Client: The site on this HTH cro/C1-type domain-containing protein from Eubacteriales mixes acidic and basic side chains with small nonpolar patches. How can an antibody Fv pair with one charge without repelling its neighbor?

Target: METITTGKRLKALREDRGLSQSQLAKKADINSRVLQTYEQDDRDIAGAKLKTLLKVCVALECRLEDIVTDDETLALIAAYNRR

Starting Fv, numbered sequentially along each chain: VH: QVQLPESGPRLVKPSETLSLTCSVSGESISNSLARWTWIRQHPGKGLEWIGNIIHAGTANYSPSLKTRLTISIDTSKNQFYLRLNSATAADTAVYYCARRRLVFLEIYGYALIMDVWGQGTTVTVSS VL: DIVMTQSPLSLPVTPGEPASISCRSSQSLLDDDGVNRLDWYLQKPGQSPQLLIYLASIRASGVPDRFSGSGSGTYFTLKISRVEAEDVGVYYCMQSIDLLRTFGQGTKVEIK

In silico complex, binder last:
């Protein structure tokens, strides 16, 4: 069973918010070319620095669990939210 | 199961403001994959999309209603609202709230579907 | 605005026979990934609308397999292979490629 990638989730949320790649990059204060590599799954945004991932989530008005796909990280996010 | 009951006055006088509430139960309105949506249906006519709002307060409005229309949200009450100023008889309709959900799909990427609808509330604008 | 045009607007049917409804859009509904952003809704008498088909061809949960959707770009078709009495109501297509959604006028399906 194939799960939708972090890059495709990122793209789906960006398009749902009506933002181009350059608009999201500007809003999140990150490099536009780096954002492209995340959306293309050339680099996994879940492995980016915490601040970078949070800046993207804030700009998209979404949660970490909307982007992140691996079960271990999702379990940690769930545990953190229960605190 | 998510439910979206609509509420508000059923009779509105011309020139007054039409105000409706959608109460969300069974789910947090803060769901970042949802857009909370208003749709109306005039007597004997089809469906008309009015607008939507996300949990953070960003709204989209139908261009034909935009100058009179405000959609707002109160996450602490788990409710979202419709205000339509300067009502006329042309605003007489059944008003629905709906959840538009972003769904991730393995093959097709994603879908944007209105999968939960309220029962509708009839609003009449009349002297 | 993207204008959605349905045909026919009224469709009297005999139970057991096939039915077909078309939907035409003023602009292409293909997104940049080649996905058609066209959904179908059914509003049965006295009820709220319900999702029937999404992304042109995918049946929503609980929708019988006698319903199928097809088409691409600007022209789409909903087919019912064998109409049943419970299928009466008004069918709407809706585009979801633009943030500002628009519906077709509706096609009223009723028993002859």
């Amino acid at each position: 069973m194939e799960t939708i990638t972090t890059g495709k989730r990122l793209k789906a949320l960006r398009e749902d918010r009506g933002l181009s790649q350059s608009q999201l990059a500007k809003k999140a204060d990150i490099n536009s070319r780096v954002l492209q590599t995340y959306e293309q799954d050339d680099r996994d945004i879940a492995g980016a620095k915490l601040k970078t991932l949070l800046k993207v989530c804030v700009a998209l008005e979404c949660r970490l669990e909307d982007i992140v796909t691996d079960d271990e990280t999702l379990a940690l996010i769930a545990a953190y939210n229960r605190r | 199961q998510v439910q979206l009951p609509e509420s508000g006055p059923r009779l509105v006088k011309p020139s007054e403001t039409l105000s409706l509430t959608c109460s969300v139960s069974g789910e947090s309105i803060s769901n970042s994959l949802a857009r909370w949506t208003w749709i109306r249906q005039h007597p004997g006519k089809g469906l008309e999309w009015i607008g939507n709002i996300i949990h953070a307060g960003t709204a989209n409005y139908s261009p034909s209603l935009k100058t009179r229309l405000t959609i707002s949200i109160d996450t602490s009450k788990n409710q979202f609202y419709l205000r339509l100023n300067s009502a006329t008889a042309a605003d007489t309709a059944v008003y629905y709230c709906a959840r538009r959900r972003l769904v991730f799909l393995e093959i097709y990427g994603y879908a944007l579907i209105m999968d939960v609808w309220g029962q509708g509330t009839t609003v009449t604008v009349s002297s | 605005d993207i204008v959605m045009t349905q045909s026919p607007l009224s469709l009297p049917v005999t139970p057991g026979e096939p039915a077909s409804i078309s939907c035409r859009s003023s602009q292409s509904l293909l997104d940049d990934d080649g996905v058609n952003r066209l959904d179908w809704y059914l509003q049965k008498p006295g009820q709220s609308p319900q999702l029937l088909i999404y992304l042109a061809s995918i049946r929503a949960s609980g929708v019988p397999d006698r319903f199928s959707g097809s088409g691409s770009g600007t022209y789409f078709t909903l087919k019912i292979s064998r109409v049943e009495a419970e299928d009466v109501g008004v069918y709407y297509c809706m585009q979801s490629i633009d943030l500002l959604r628009t519906f077709g006028q509706g096609t009223k399906v009723e028993i002859k």

Consultant: Every structure and outcome here is a computational prediction, not an assay result.

Client: Heavy-chain Ile54 rests against target Arg17 and Glu61. Judge the variant with arginine there: does binding drop?

Consultant: No, predicted binding climbs, making this the working design. Arginine still leans on Arg17 and forms a salt bridge with Glu61, which probably outweighs the repulsion from Arg17.

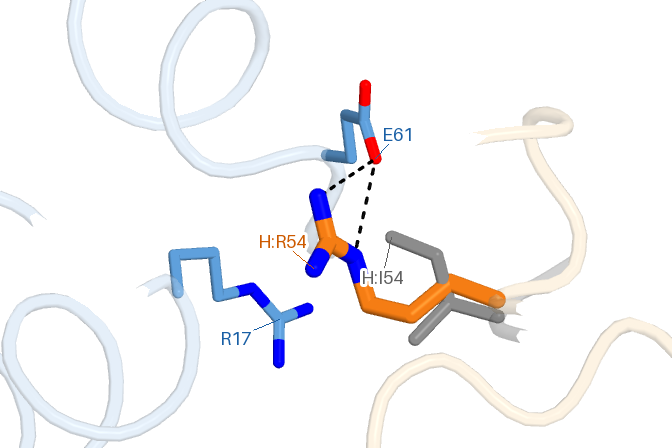
Arginine (orange) in place of heavy-chain Ile54 (gray), with target Arg17 and Glu61 (blue). Each close-up shows one of several predicted models, with close polar atoms joined by dashes; some don't hold up in repeat predictions, and the text doesn't count them.

Client: Heavy-chain Arg35 binds target Asp16 through a salt bridge and a backbone hydrogen bond, while heavy-chain His55 grazes Glu61. Are lysine at 35 and tyrosine at 55 likely to strengthen binding?

Consultant: Yes, that is predicted, and both carry forward. Lysine keeps both links, and tyrosine lies against target Arg63 and hydrogen-bonds to it. That contact may help, but neither substitution is isolated.

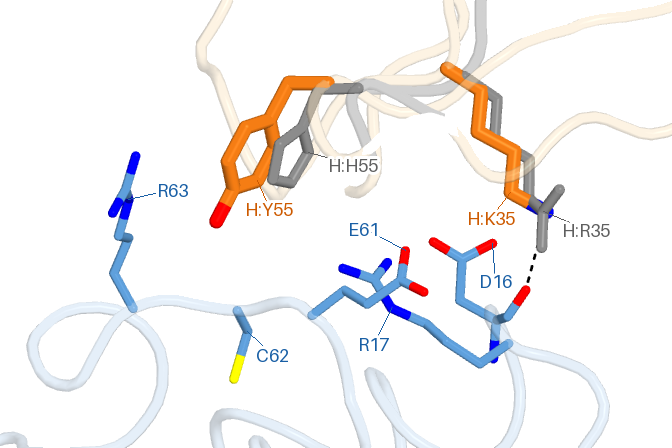
Heavy-chain Lys35 and Tyr55 substitutions, with target Asp16, Glu61 and Arg63.

Client: Take asparagine in place of that Lys35, plus tyrosine in place of light-chain Asp32, which sits near the like-charged target Glu15. Is this deleterious?

Consultant: Yes, in the prediction. Asparagine hydrogen-bonds to target Asp16 without a salt bridge, the new tyrosine finds no stable partner, and heavy-chain Tyr55 loses its hydrogen bond. Lost charge pairing may be responsible.

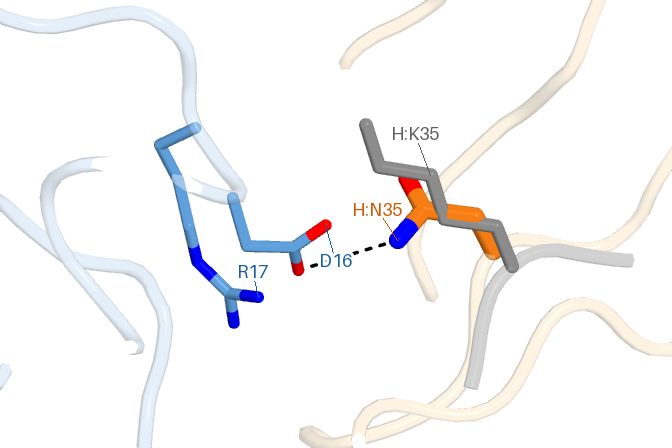
Asparagine in place of heavy-chain Lys35, with target Asp16 and Arg17.

Client: Predict the consequence of leucine in place of heavy-chain Arg54, Glu61's salt-bridge partner, with isoleucine in place of heavy-chain Glu106, which touches target Thr3.

Consultant: Probably stronger engagement, and both join the working design. Leucine fits against target Arg17 and Glu61 without charge repulsion, and isoleucine covers Glu2 and Thr3, possibly suiting that acidic end better than glutamate. Light-chain Asp32 also pairs with target Lys11, and light-chain Leu99 reaches Arg17, though heavy-chain Tyr55 loses its hydrogen bond. The credit cannot be divided.

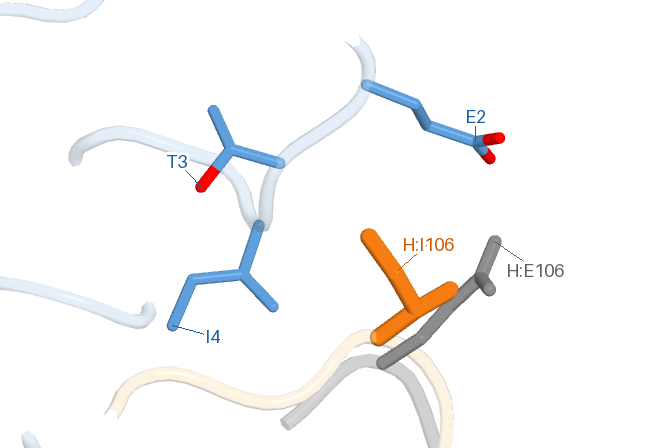
Isoleucine in place of heavy-chain Glu106, with target Glu2, Thr3 and Ile4.

Client: Heavy-chain Asn60 has no lasting target contact. With leucine there, does binding drop?

Consultant: No, predicted binding holds steady, so asparagine stays. Leucine makes no lasting contact either, which probably explains it.

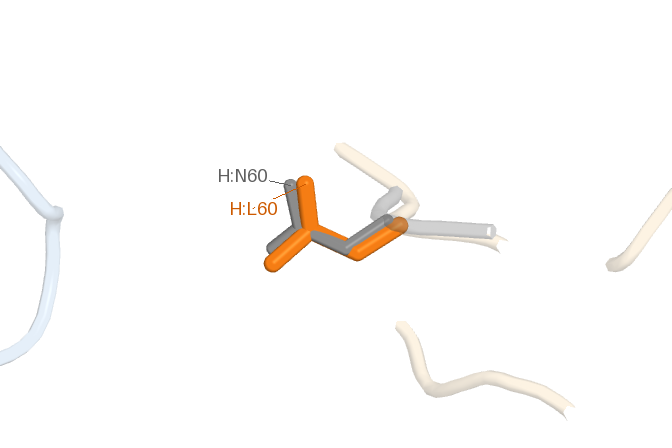
Leucine in place of heavy-chain Asn60, with no target residue close enough to draw.

Client: Heavy-chain Arg100 pairs with target Asp16 near Arg17, and heavy-chain Leu112 rests on Asp16. Are glutamine at 100 and threonine at 112 likely to strengthen binding?

Consultant: No, they are predicted to be neutral and are not kept. Both only brush Asp16. Relief from Arg17's repulsion may offset the lost salt bridge.

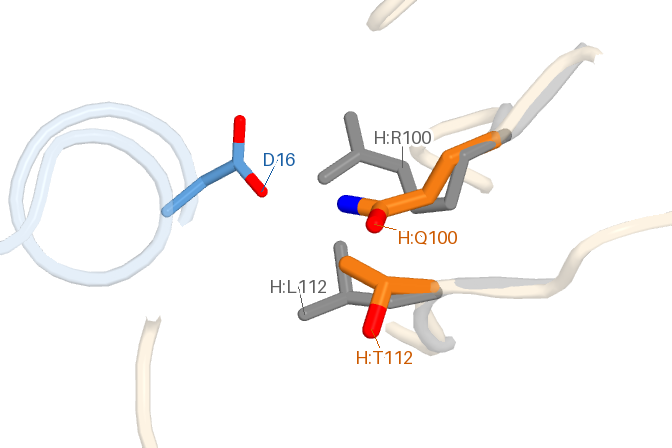
Heavy-chain Gln100 and Thr112 substitutions, with target Asp16.

Client: Is glutamate in place of that Arg100 deleterious, alongside isoleucine in place of heavy-chain Phe104, which covers target Ile4, Arg9 and Ala12?

Consultant: Yes, the pair is predicted to be deleterious. Isoleucine keeps those contacts, but glutamate has no steady partner, and light-chain Asp32 loses target Lys11. An acid near Asp16 may be unwelcome, or the ring may be missed.

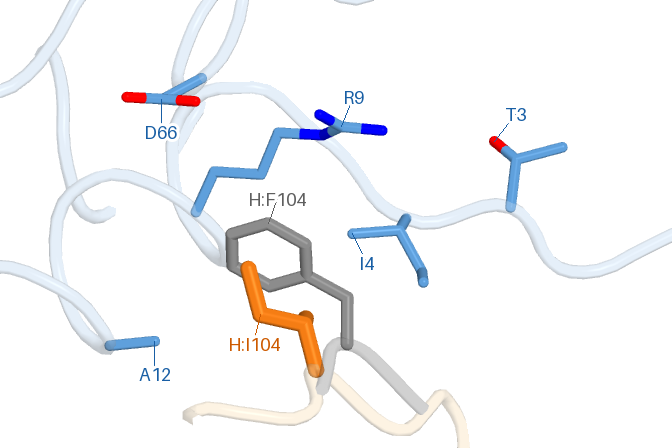
Isoleucine in place of heavy-chain Phe104, with target Ile4, Arg9 and Ala12.

Client: Predict the consequence of leucine alone in place of heavy-chain Lys35, which holds target Asp16.

Consultant: Probably weaker engagement. Leucine hardly reaches Asp16 and offers neither charge nor a side-chain hydrogen bond. Together with the asparagine variant, this suggests the position needs a cation.

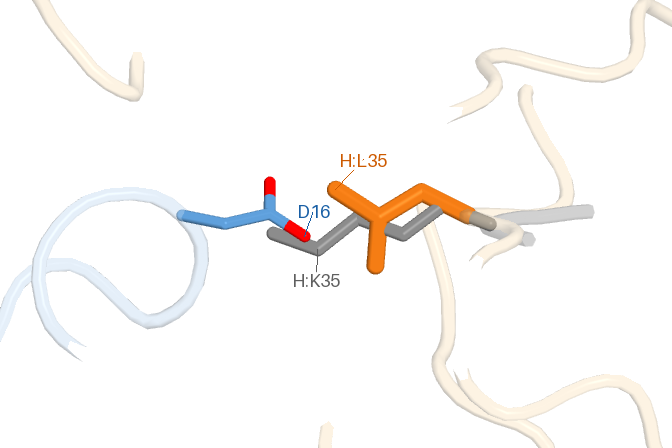
Leucine in place of heavy-chain Lys35, with target Asp16.

Client: Heavy-chain Ser32 touches target Cys62 and hydrogen-bonds to Asp66 and, through backbone, Arg17. With arginine there and methionine in place of heavy-chain Phe104, on the Ile4 patch, does binding drop?

Consultant: Yes, predicted binding drops. Arginine gains a salt bridge to target Asp66 but approaches the positive Arg63, while methionine keeps the patch and adds Lys8. Heavy-chain Ser30, Leu33 and Tyr55 lose contacts with Arg63 or Asp66, so crowding may contribute.

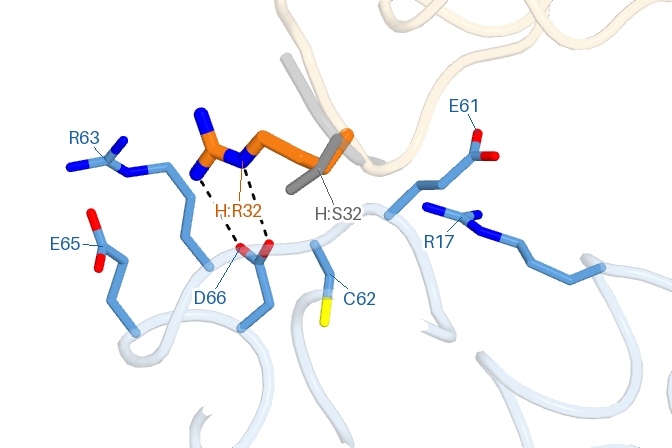
Arginine in place of heavy-chain Ser32, with target Arg17, Cys62, Arg63 and Asp66.

Client: Heavy-chain Ile106 lies against target Glu2 and Thr3. Is valine likely to strengthen binding?

Consultant: No, it is predicted to be neutral, and isoleucine stays. Valine touches the same residues, so the extra carbon seems dispensable.

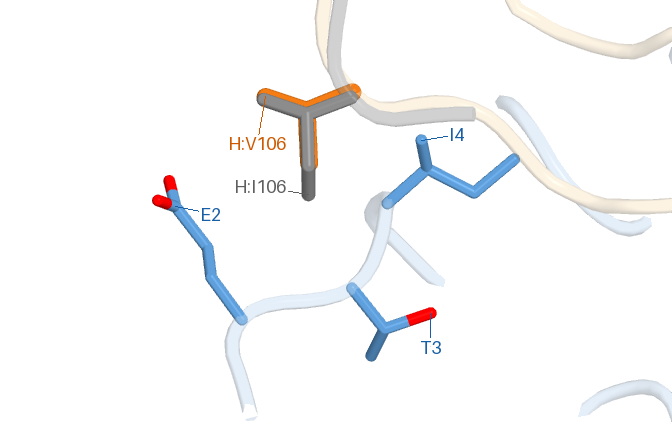
Valine in place of heavy-chain Ile106, with target Glu2, Thr3 and Ile4.

Client: Heavy-chain Thr58 hydrogen-bonds to target Glu61, and heavy-chain Tyr110 to Glu15 while covering Ala12. Are methionine at 58 and valine at 110 deleterious?

Consultant: Yes, as modelled. Methionine settles against target Arg17 and valine keeps Ala12, but both hydrogen bonds vanish and neighboring packing loosens. The glutamates probably favor hydroxyl partners.

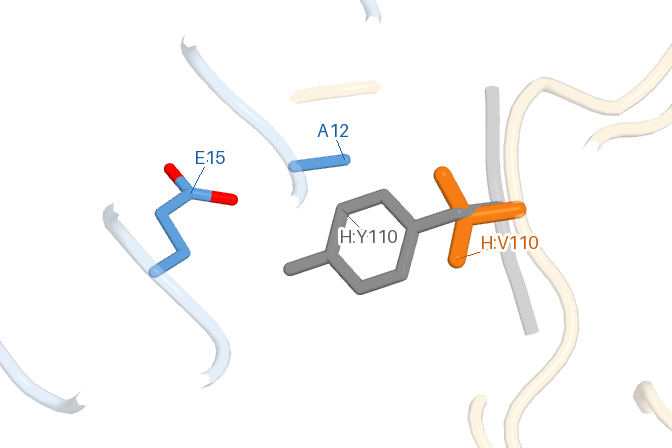
Valine in place of heavy-chain Tyr110, with target Ala12 and Glu15.

Client: Heavy-chain Tyr55 rests on target Arg63, and heavy-chain Leu105 skims Ile4. Predict the consequence of proline at 55 and methionine at 105.

Consultant: Probably no change in engagement, so neither is adopted. Methionine also skims Ile4, proline has no steady contact, and heavy-chain Ser30 loses its hydrogen bond to Arg63. The contacts don't explain this tolerance.

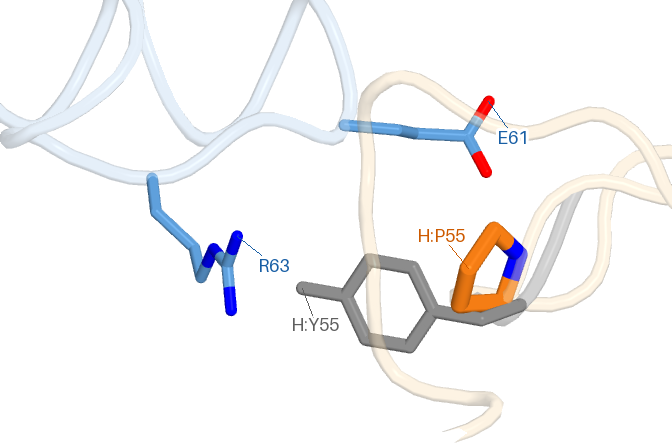
Proline in place of heavy-chain Tyr55, with target Glu61 and Arg63.

Client: Now take tyrosine in place of heavy-chain Thr58, again with valine in place of Tyr110, the partners of target Glu61 and Glu15. Does binding drop?

Consultant: Yes, predicted binding drops sharply. Both glutamates lose those hydrogen bonds, although the new tyrosine lies on target Arg17 and bonds to its backbone. Only position 58 differs from the methionine and valine variant, so the bulky ring may fit poorly.

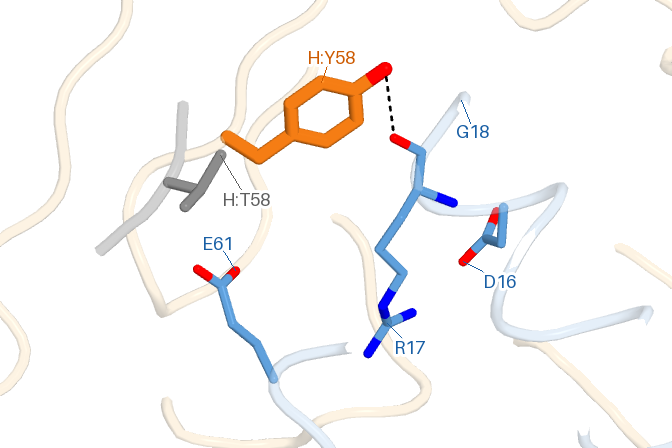
Tyrosine in place of heavy-chain Thr58, with target Arg17 and Glu61.

Client: Heavy-chain Gly109 scarcely meets target Ile4. Is leucine likely to strengthen binding?

Consultant: No, it is predicted to weaken it. Leucine gets no better grip, and heavy-chain Leu102 and Leu112 leave target Asp16. Glycine may permit a loop shape that leucine disturbs.

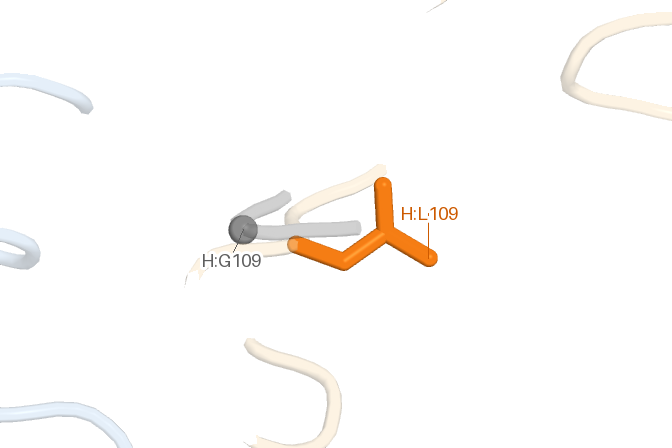
Leucine in place of heavy-chain Gly109, with no target residue close enough to draw.

Client: Is glutamate in place of heavy-chain Tyr55, on target Arg63, deleterious together with valine in place of heavy-chain Phe104, on Ile4, Arg9 and Ala12?

Consultant: Yes, by prediction. Glutamate forms a salt bridge with Arg63, but valine misses Ala12 and light-chain Asp32 loses target Lys11. Every variant replacing Phe104 fares worse, suggesting the ring matters, though each carries a second substitution.

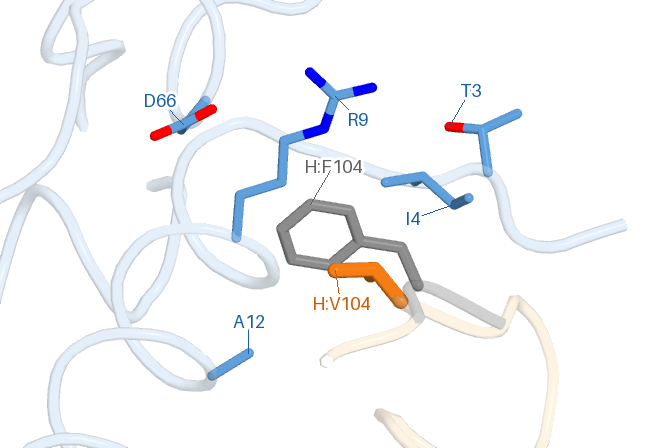
Valine in place of heavy-chain Phe104, with target Ile4, Arg9 and Ala12.

Client: Heavy-chain Gly57 and Gly109 just graze target Glu61 and Ile4, respectively. Predict the consequence of proline at both.

Consultant: Probably weaker engagement. Both contacts remain marginal, while heavy-chain Tyr55 leaves target Arg63 and heavy-chain Leu112 leaves Asp16. Proline's restricted backbone may distort either loop.

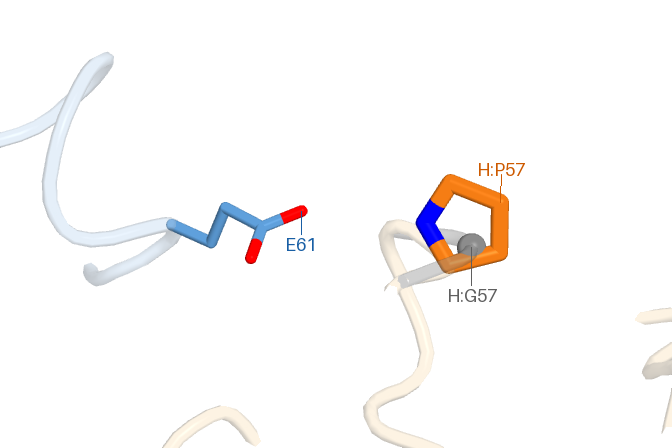
Proline in place of heavy-chain Gly57, with target Glu61.

Client: Which design comes out best?

Consultant: The one with heavy-chain Lys35, Leu54, Tyr55 and Ile106. It is predicted to bind far better than the start, with a confidently modelled interface.

Final Fv: VH: QVQLPESGPRLVKPSETLSLTCSVSGESISNSLAKWTWIRQHPGKGLEWIGNILYAGTANYSPSLKTRLTISIDTSKNQFYLRLNSATAADTAVYYCARRRLVFLIIYGYALIMDVWGQGTTVTVSS VL: DIVMTQSPLSLPVTPGEPASISCRSSQSLLDDDGVNRLDWYLQKPGQSPQLLIYLASIRASGVPDRFSGSGSGTYFTLKISRVEAEDVGVYYCMQSIDLLRTFGQGTKVEIK

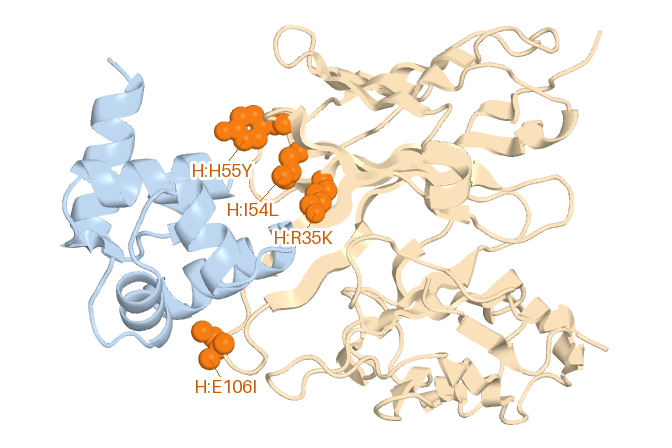
The final complex, with the target pale blue, the binder pale orange and changed side chains as orange spheres.

Client: So what does this target want?

Consultant: The predictions favor a cation at heavy-chain 35 for target Asp16, and light-chain aspartates at 32 and 33 accompany Lys11. Less certainly, since the evidence comes from paired substitutions, they favor heavy-chain leucine at 54 against Arg17 and Glu61, a branched nonpolar residue at 106 against Glu2 and Thr3, and phenylalanine at 104 over Ile4, Arg9 and Ala12. They also favor keeping the heavy-chain hydroxyls of Ser32, Thr58 and Tyr110 for target Asp66, Glu61 and Glu15.

Heavy-chain 55 and 60 appear more forgiving. The predictions argue against an uncharged residue at heavy-chain 35, replacing Gly109, bulk at 58 and possibly an acid at 100. On this mixed surface, a new salt bridge alone does not assure better predicted binding.